# Side-chain substitutions in a minibinder against the GTPase Era

The target is the Era-type G domain of the GTPase Era from Streptococcus pyogenes serotype M3.

Target sequence: KSGFVAILGRPNVGKSTFLNHVMGQKIAIMSDKAQTTRNKIMGIYTTETEQIVFIDTPGIHKPKTALGDFMVESAYSTLREVETVLFMVPADEKRGKGDDMIIERLKAAKIPVILVINKIDKVHPDQLLEQIDDFRSQMDFKEVVPISALEGNNVPTLIKLLTDNLEE

Starting binder sequence: NRERRERTDEWLLAFFRAYVEKYLKEPTAENRKKVQDHIRAMKKLAKRNPKIRKELQELLKQV

This is the structural model for those sequences.
Amino acid sequence: KSGFVAILGRPNVGKSTFLNHVMGQKIAIMSDKAQTTRNKIMGIYTTETEQIVFIDTPGIHKPKTALGDFMVESAYSTLREVETVLFMVPADEKRGKGDDMIIERLKAAKIPVILVINKIDKVHPDQLLEQIDDFRSQMDFKEVVPISALEGNNVPTLIKLLTDNLEE
Amino acid sequence: NRERRERTDEWLLAFFRAYVEKYLKEPTAENRKKVQDHIRAMKKLAKRNPKIRKELQELLKQV
């Protein structure tokens, strides 16, 4: 089984921390050099039977130049090739303009979206429940998965969800 | 839609289970506080989601 999974989110929501937990092995996180030319592949999760290629889609913020428009269009092209999108948000910050930009793009993409709420170790659970309700009011998510990438909590559960949804 | 909410509740319970297991292995004040902070929220979820009630009660007996 193999597939492509995009990870979207504002800067510093924990995407790299999540990937470090997921790969677990010496399989390297994609170098900065690769990210400067194509910026598509963040890492590859590989077992004997399963492979997930995680793709970053930079340039989610509003472009201000023609070059910025080109980078955003490249990210859209990548989204059309993925089976699932992980939309990662931090539990300890309210939904903001950056999140709303991503939500608008995800609604247009017609790809299944899993909301991953990271950093739940940092907030009181009442705040987490309010955040879940707020994001659910903005769009339909295939799943809402609370995790702590820092602690590794629910990360294996999220991976199993992704691998179970791969094409056989 | 109810099934999706119920799965999220199950994953939140799994998070609580992890805090309970950590507390039982290392019963520090910090780990105890993490468990205690979540009890009310887990009970709210169980009120609306019977699928997690039994496991929640079993976890609560351990703390």

All structures and binding outcomes here are computed predictions, not laboratory measurements.

## Trial 1: His38Met

His38, in the binder's second helix, rests against target Pro125. With methionine in its place, computed binding goes down sharply. The binder can no longer be placed reliably on the target, so there are no new contacts to inspect. A flat ring may suit the proline surface better than a flexible chain does. His38 stays.

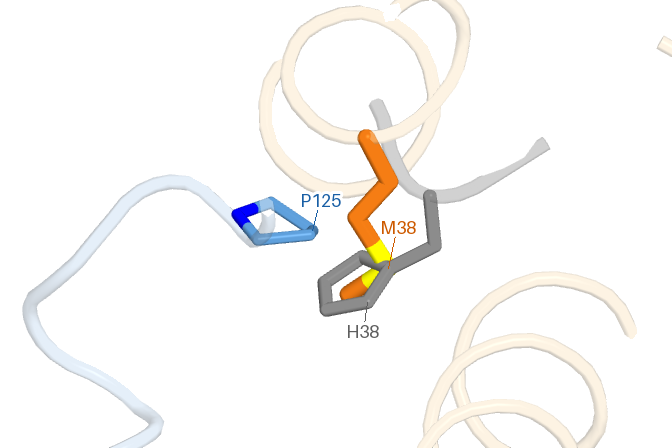
His38Met beside target Pro125, with the old side chain in gray, the new one in orange and the target in blue. Each close-up shows one of several predicted models, with close polar atoms joined by dashes; the text follows the consensus of the predictions, so the two can differ.

## Trial 2: Phe15His+His38Arg

Phe15, in the binder's first helix, lies against target Ile120, Ile147, Ser148, Asn153 and Asn154, while binder His38 meets target Pro125. Replacing both leaves computed binding about level, and the starting design is retained.

His15 covers less surface but keeps target Ile120 and hydrogen-bonds to Asn153, and Arg38 still touches target Pro125. The substitutions could each be neutral, or their effects could cancel.

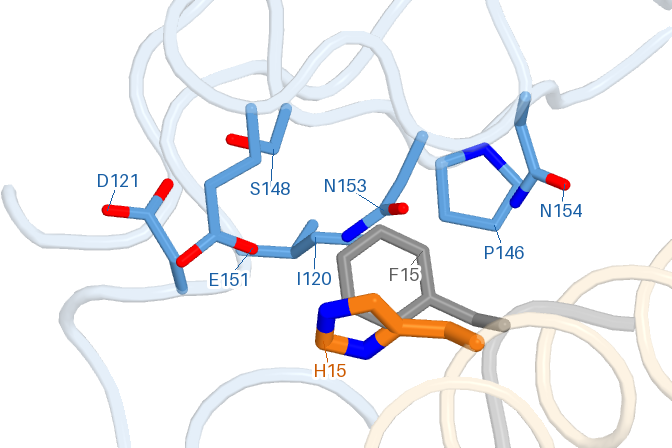
Phe15His among target residues including Ile120, Ser148, Asn153 and Asn154.

## Trial 3: Phe15Tyr+Ile52Val

This trial adds a hydroxyl to the ring facing target Ile120 and Asn153, and shortens binder Ile52, a third-helix residue with no lasting target contact. The pair is predicted to boost binding and becomes the best design so far.

Tyr15 stays against target Ile120 and Asn153 and hydrogen-bonds to the Asp121 backbone, while Val52 remains off the interface. The new bond is a plausible cause, but the two substitutions' contributions cannot be separated.

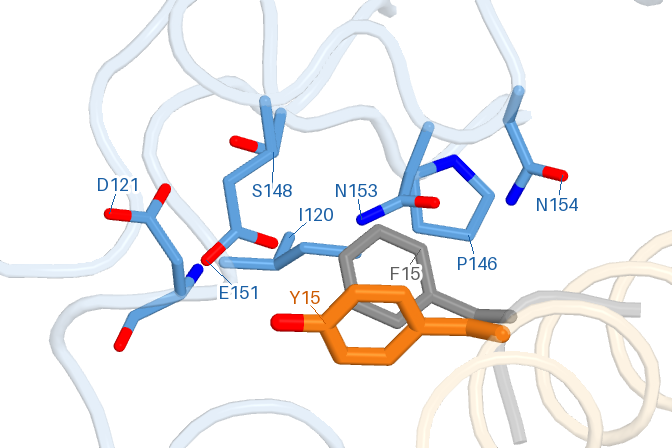
Phe15Tyr near target Ile120, Asp121 and Asn153.

## Trial 4: Trp11Arg

Trp11, in the first helix, spreads across target Glu143, Val144, Val145, Pro146 and Thr157. Computed binding goes down with arginine, so tryptophan stays.

Arg11 forms a salt bridge with target Glu143 and a hydrogen bond to the Val144 backbone, but gives up packing against Val144 and Pro146. The added polar bonds apparently cannot replace a broad ring on this largely nonpolar patch.

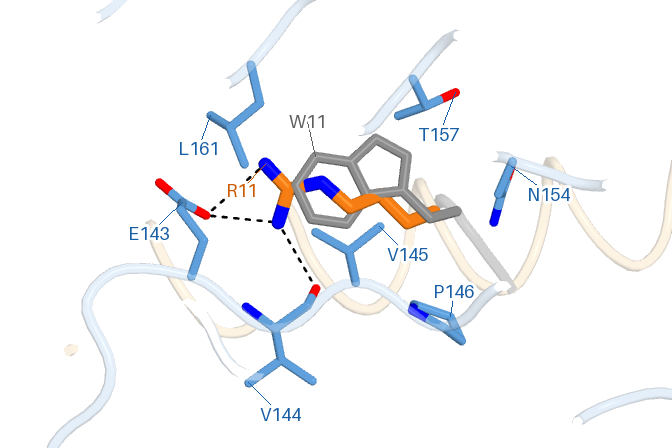
Trp11Arg beside target Glu143, Val144, Val145, Pro146 and Thr157.

## Trial 5: Arg4Met

Near the binder's N-terminus, Arg4 pairs with target Asp140, hydrogen-bonds to the backbones of Phe141 and Lys142, and leans on Lys142. Methionine is predicted to diminish binding slightly and is not kept.

Met4 lies along target Lys142 and Glu143 without arginine's polar bonds. Its long, flexible chain probably preserves enough packing to limit the loss.

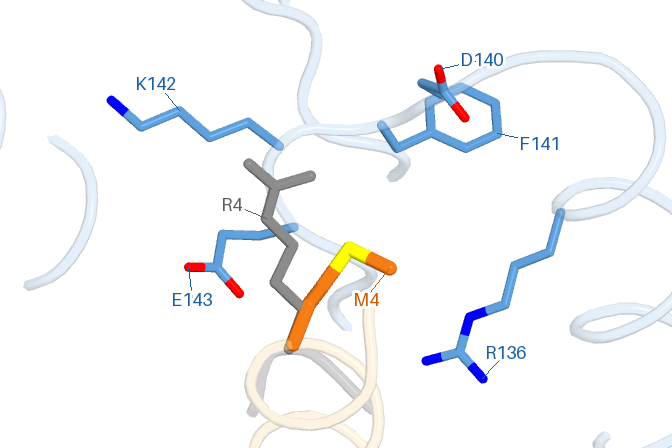
Arg4Met near target Asp140, Phe141, Lys142 and Glu143.

## Trial 6: Arg4Met+Thr8Ile

The same Arg4 substitution is now combined with one a helical turn away, where binder Thr8 hydrogen-bonds to target Arg136 and the Val144 backbone. Computed binding goes down steeply, and neither is carried forward.

No dependable bound arrangement emerges. Because Arg4Met alone costs little, Thr8Ile or the combination is the likely cause. Isoleucine is bulkier and lacks a hydroxyl, so it may cover polar target groups without satisfying them.

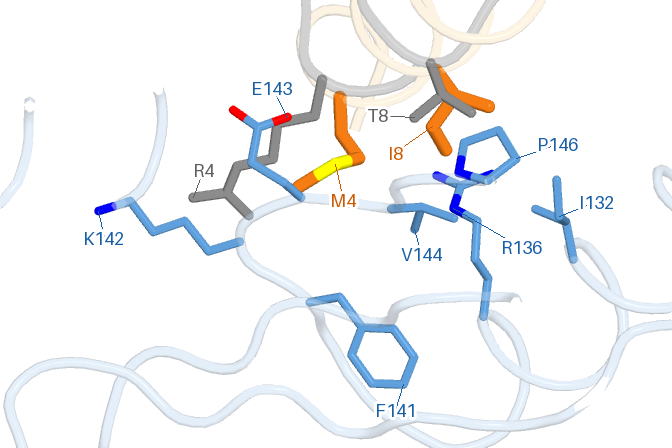
Arg4Met+Thr8Ile with target residues including Arg136, Lys142 and Val144.

## Trial 7: Leu12Trp

Leu12, in the first helix, sits against target Leu128 and Pro146. Tryptophan here is predicted to diminish binding greatly, so leucine remains.

The binder's position on the target becomes uncertain. The large indole ring probably does not fit the space that leucine occupies, even though both side chains are hydrophobic.

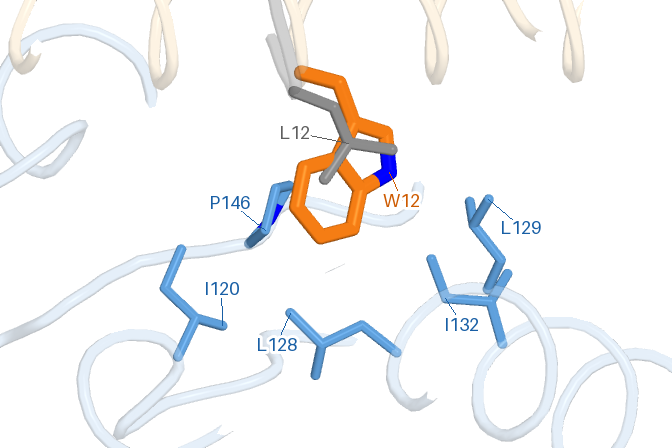
Leu12Trp among target Leu128, Ile132 and Pro146.

## Trial 8: Arg4Tyr

An aromatic ring replaces the arginine that engages target Asp140, Phe141 and Lys142. The result is a large drop in computed binding, and Arg4 is retained.

The modelled complex is too uncertain to show contacts. Methionine also removes the charge at little cost, so tyrosine's rigid bulk is the likelier problem.

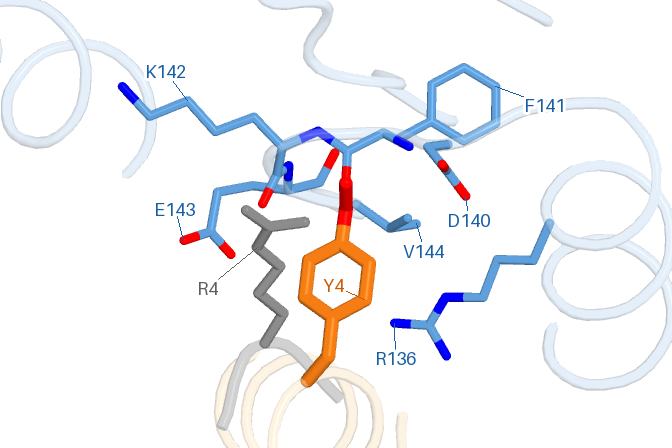
Arg4Tyr near target Asp140, Phe141 and Lys142.

## Trial 9: Tyr15His

Binder Tyr15 touches target Ile120 and Asn153 and bonds to the Asp121 backbone. With histidine, computed binding goes up slightly, making this the best design so far.

His15 keeps target Ile120 and hydrogen-bonds to Asn153 instead of Asp121, while binder Leu12 gains contact with target Ile132. The smaller polar ring may let the helix settle a little more snugly.

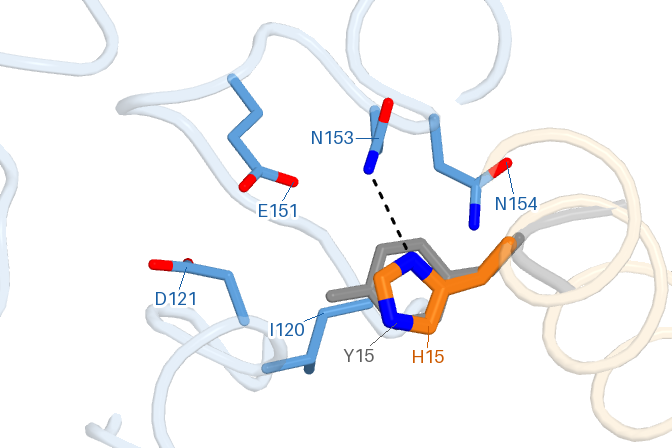
Tyr15His beside target Ile120, Asp121 and Asn153.

## Trial 10: Leu13Tyr

Leu13 belongs to the first helix but makes no consistent target contact. Computed binding is essentially unchanged with tyrosine, which is not adopted.

Tyr13 does not engage the target either. Binder Phe16 picks up target Pro125, Leu128 and Leu129, while binder Arg4 and Trp11 lose some contacts, and these shifts may offset one another.

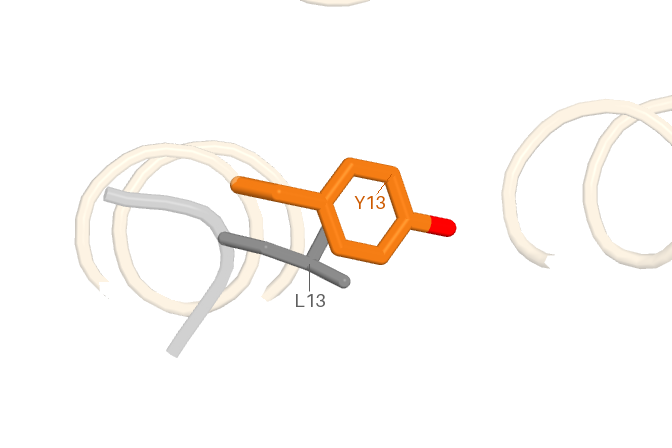
Leu13Tyr, with no target residue near enough to draw.

## Trial 11: Gln57Lys

Gln57 lies in the binder's third helix, without a stable target partner. Lysine is predicted to boost binding, and this variant becomes the best design so far.

Lys57 also stays clear of the target, so contacts do not explain the gain. An effect on the binder's own fold or overall charge is possible.

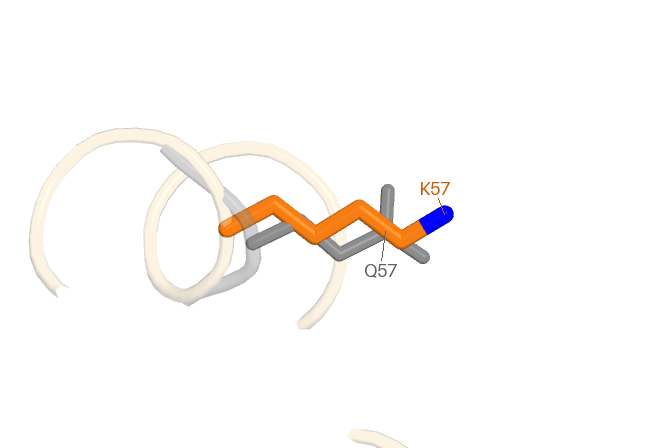
Gln57Lys, with no target residue within drawing range.

## Trial 12: Ala18Ile

Ala18, in the first helix, only grazes target Asn153. Enlarging it to isoleucine makes no appreciable difference to computed binding, so alanine stays.

Ile18 does rest against target Asn153, and binder Lys22 gains a salt bridge to target Glu151, while binder Trp11 loses target Glu143. Extra contact at this edge seems to bring little net benefit.

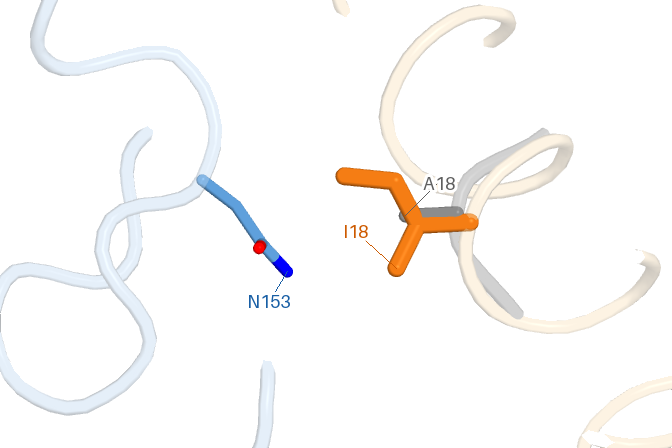
Ala18Ile next to target Asn153.

## Trial 13: His15Tyr+His38Arg

Binder His15 touches target Ile120 and bonds to Asn153, and binder His38 covers target Pro125. When both change, computed binding goes down heavily. The histidines are kept.

Tyr15 again bonds to the target Asp121 backbone and Arg38 meets target Pro125, but binder Leu12 loses target Ile132. The small difference between tyrosine and histidine in trial 9 suggests that Arg38, or the pairing, accounts for much of this loss.

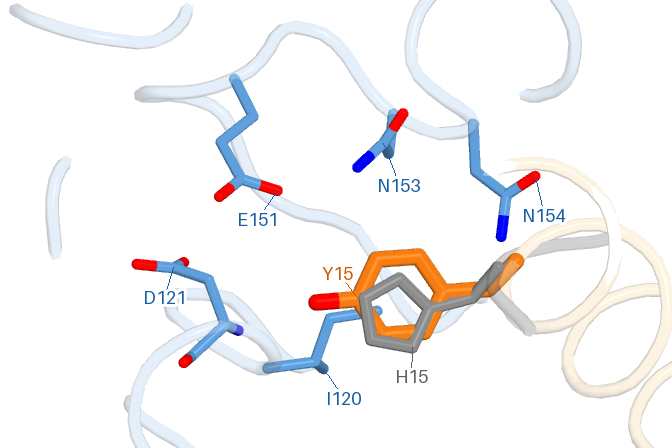
His15Tyr near target Ile120, Asp121 and Asn153.

## Trial 14: Arg5Asn+Asp37Gln

Binder Arg5, in the first helix, lies against target Arg136 despite their like charges. Binder Asp37, in the second, touches target His124. Together the substitutions are predicted to diminish binding severely, and both are discarded.

Asn5 hydrogen-bonds to target Arg136 and Gln37 keeps target His124. However, binder Arg4 loses its salt bridge to target Asp140 and its bond to the Lys142 backbone. Relieving an apparent repulsion may disturb a useful neighbour, although removing the charge of Asp37 could also be responsible.

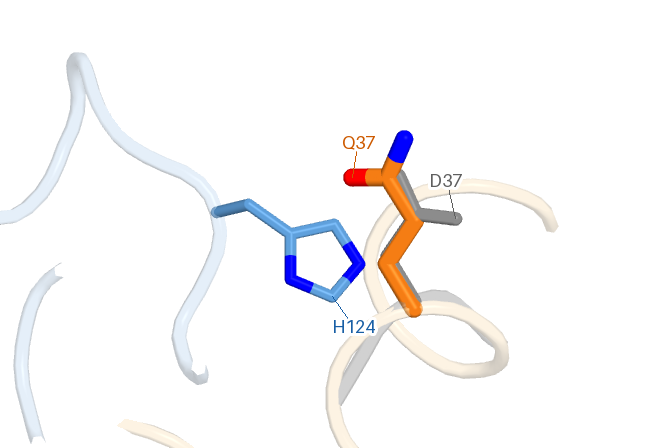
Asp37Gln beside target His124.

## Trial 15: His38Arg

Here arginine alone replaces the histidine on target Pro125. Computed binding goes down, and His38 stays.

Arg38 still reaches the proline, so the contacts offer little explanation, though binder Trp11 slips off target Glu143. As with methionine, a flexible chain seems a poor replacement for the compact ring. In hindsight, a gain from His15 may mask this cost in trial 2.

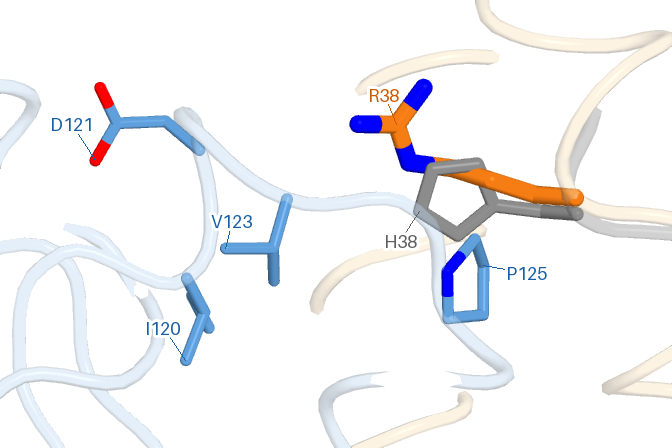
His38Arg with target Ile120, Asp121, Val123 and Pro125.

## The resulting design

The best design overall carries Phe15His+Ile52Val+Gln57Lys. Its computed binding is far above that of the starting design, and its interface is predicted with confidence.

Final binder sequence: NRERRERTDEWLLAHFRAYVEKYLKEPTAENRKKVQDHIRAMKKLAKRNPKVRKELKELLKQV

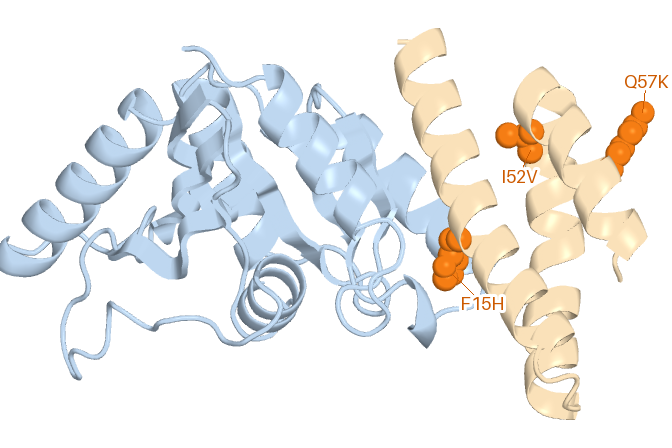
The final complex, with the target in pale blue, the binder in pale orange and the side chains from Phe15His+Ile52Val+Gln57Lys as orange spheres.

## What this target wants from a binder

The predictions favor an interface carried mainly by the binder's first helix. At its polar end, Arg4 reaches target Asp140 and the nearby backbone, and the small Thr8 bonds to target Arg136 and Val144. In the middle, a broad Trp11 covers the target strand from Glu143 to Pro146, and a medium-sized Leu12 fits against target Leu128, Ile132 and Pro146. Position 15 appears to suit a ring that can hydrogen-bond, with histidine slightly ahead of tyrosine.

On the second helix, histidine is favored at position 38 against target Pro125, while binder Arg40 and Lys44 form salt bridges with target Asp126, though neither is varied here. Away from the interface, lysine is favored over glutamine at position 57.

The predictions argue against tyrosine at binder position 4, tryptophan at 12, arginine at 11, and methionine or arginine at 38, as well as the pairs Arg4Met+Thr8Ile and Arg5Asn+Asp37Gln. They favor preserving the existing fit over adding a polar bond at its expense.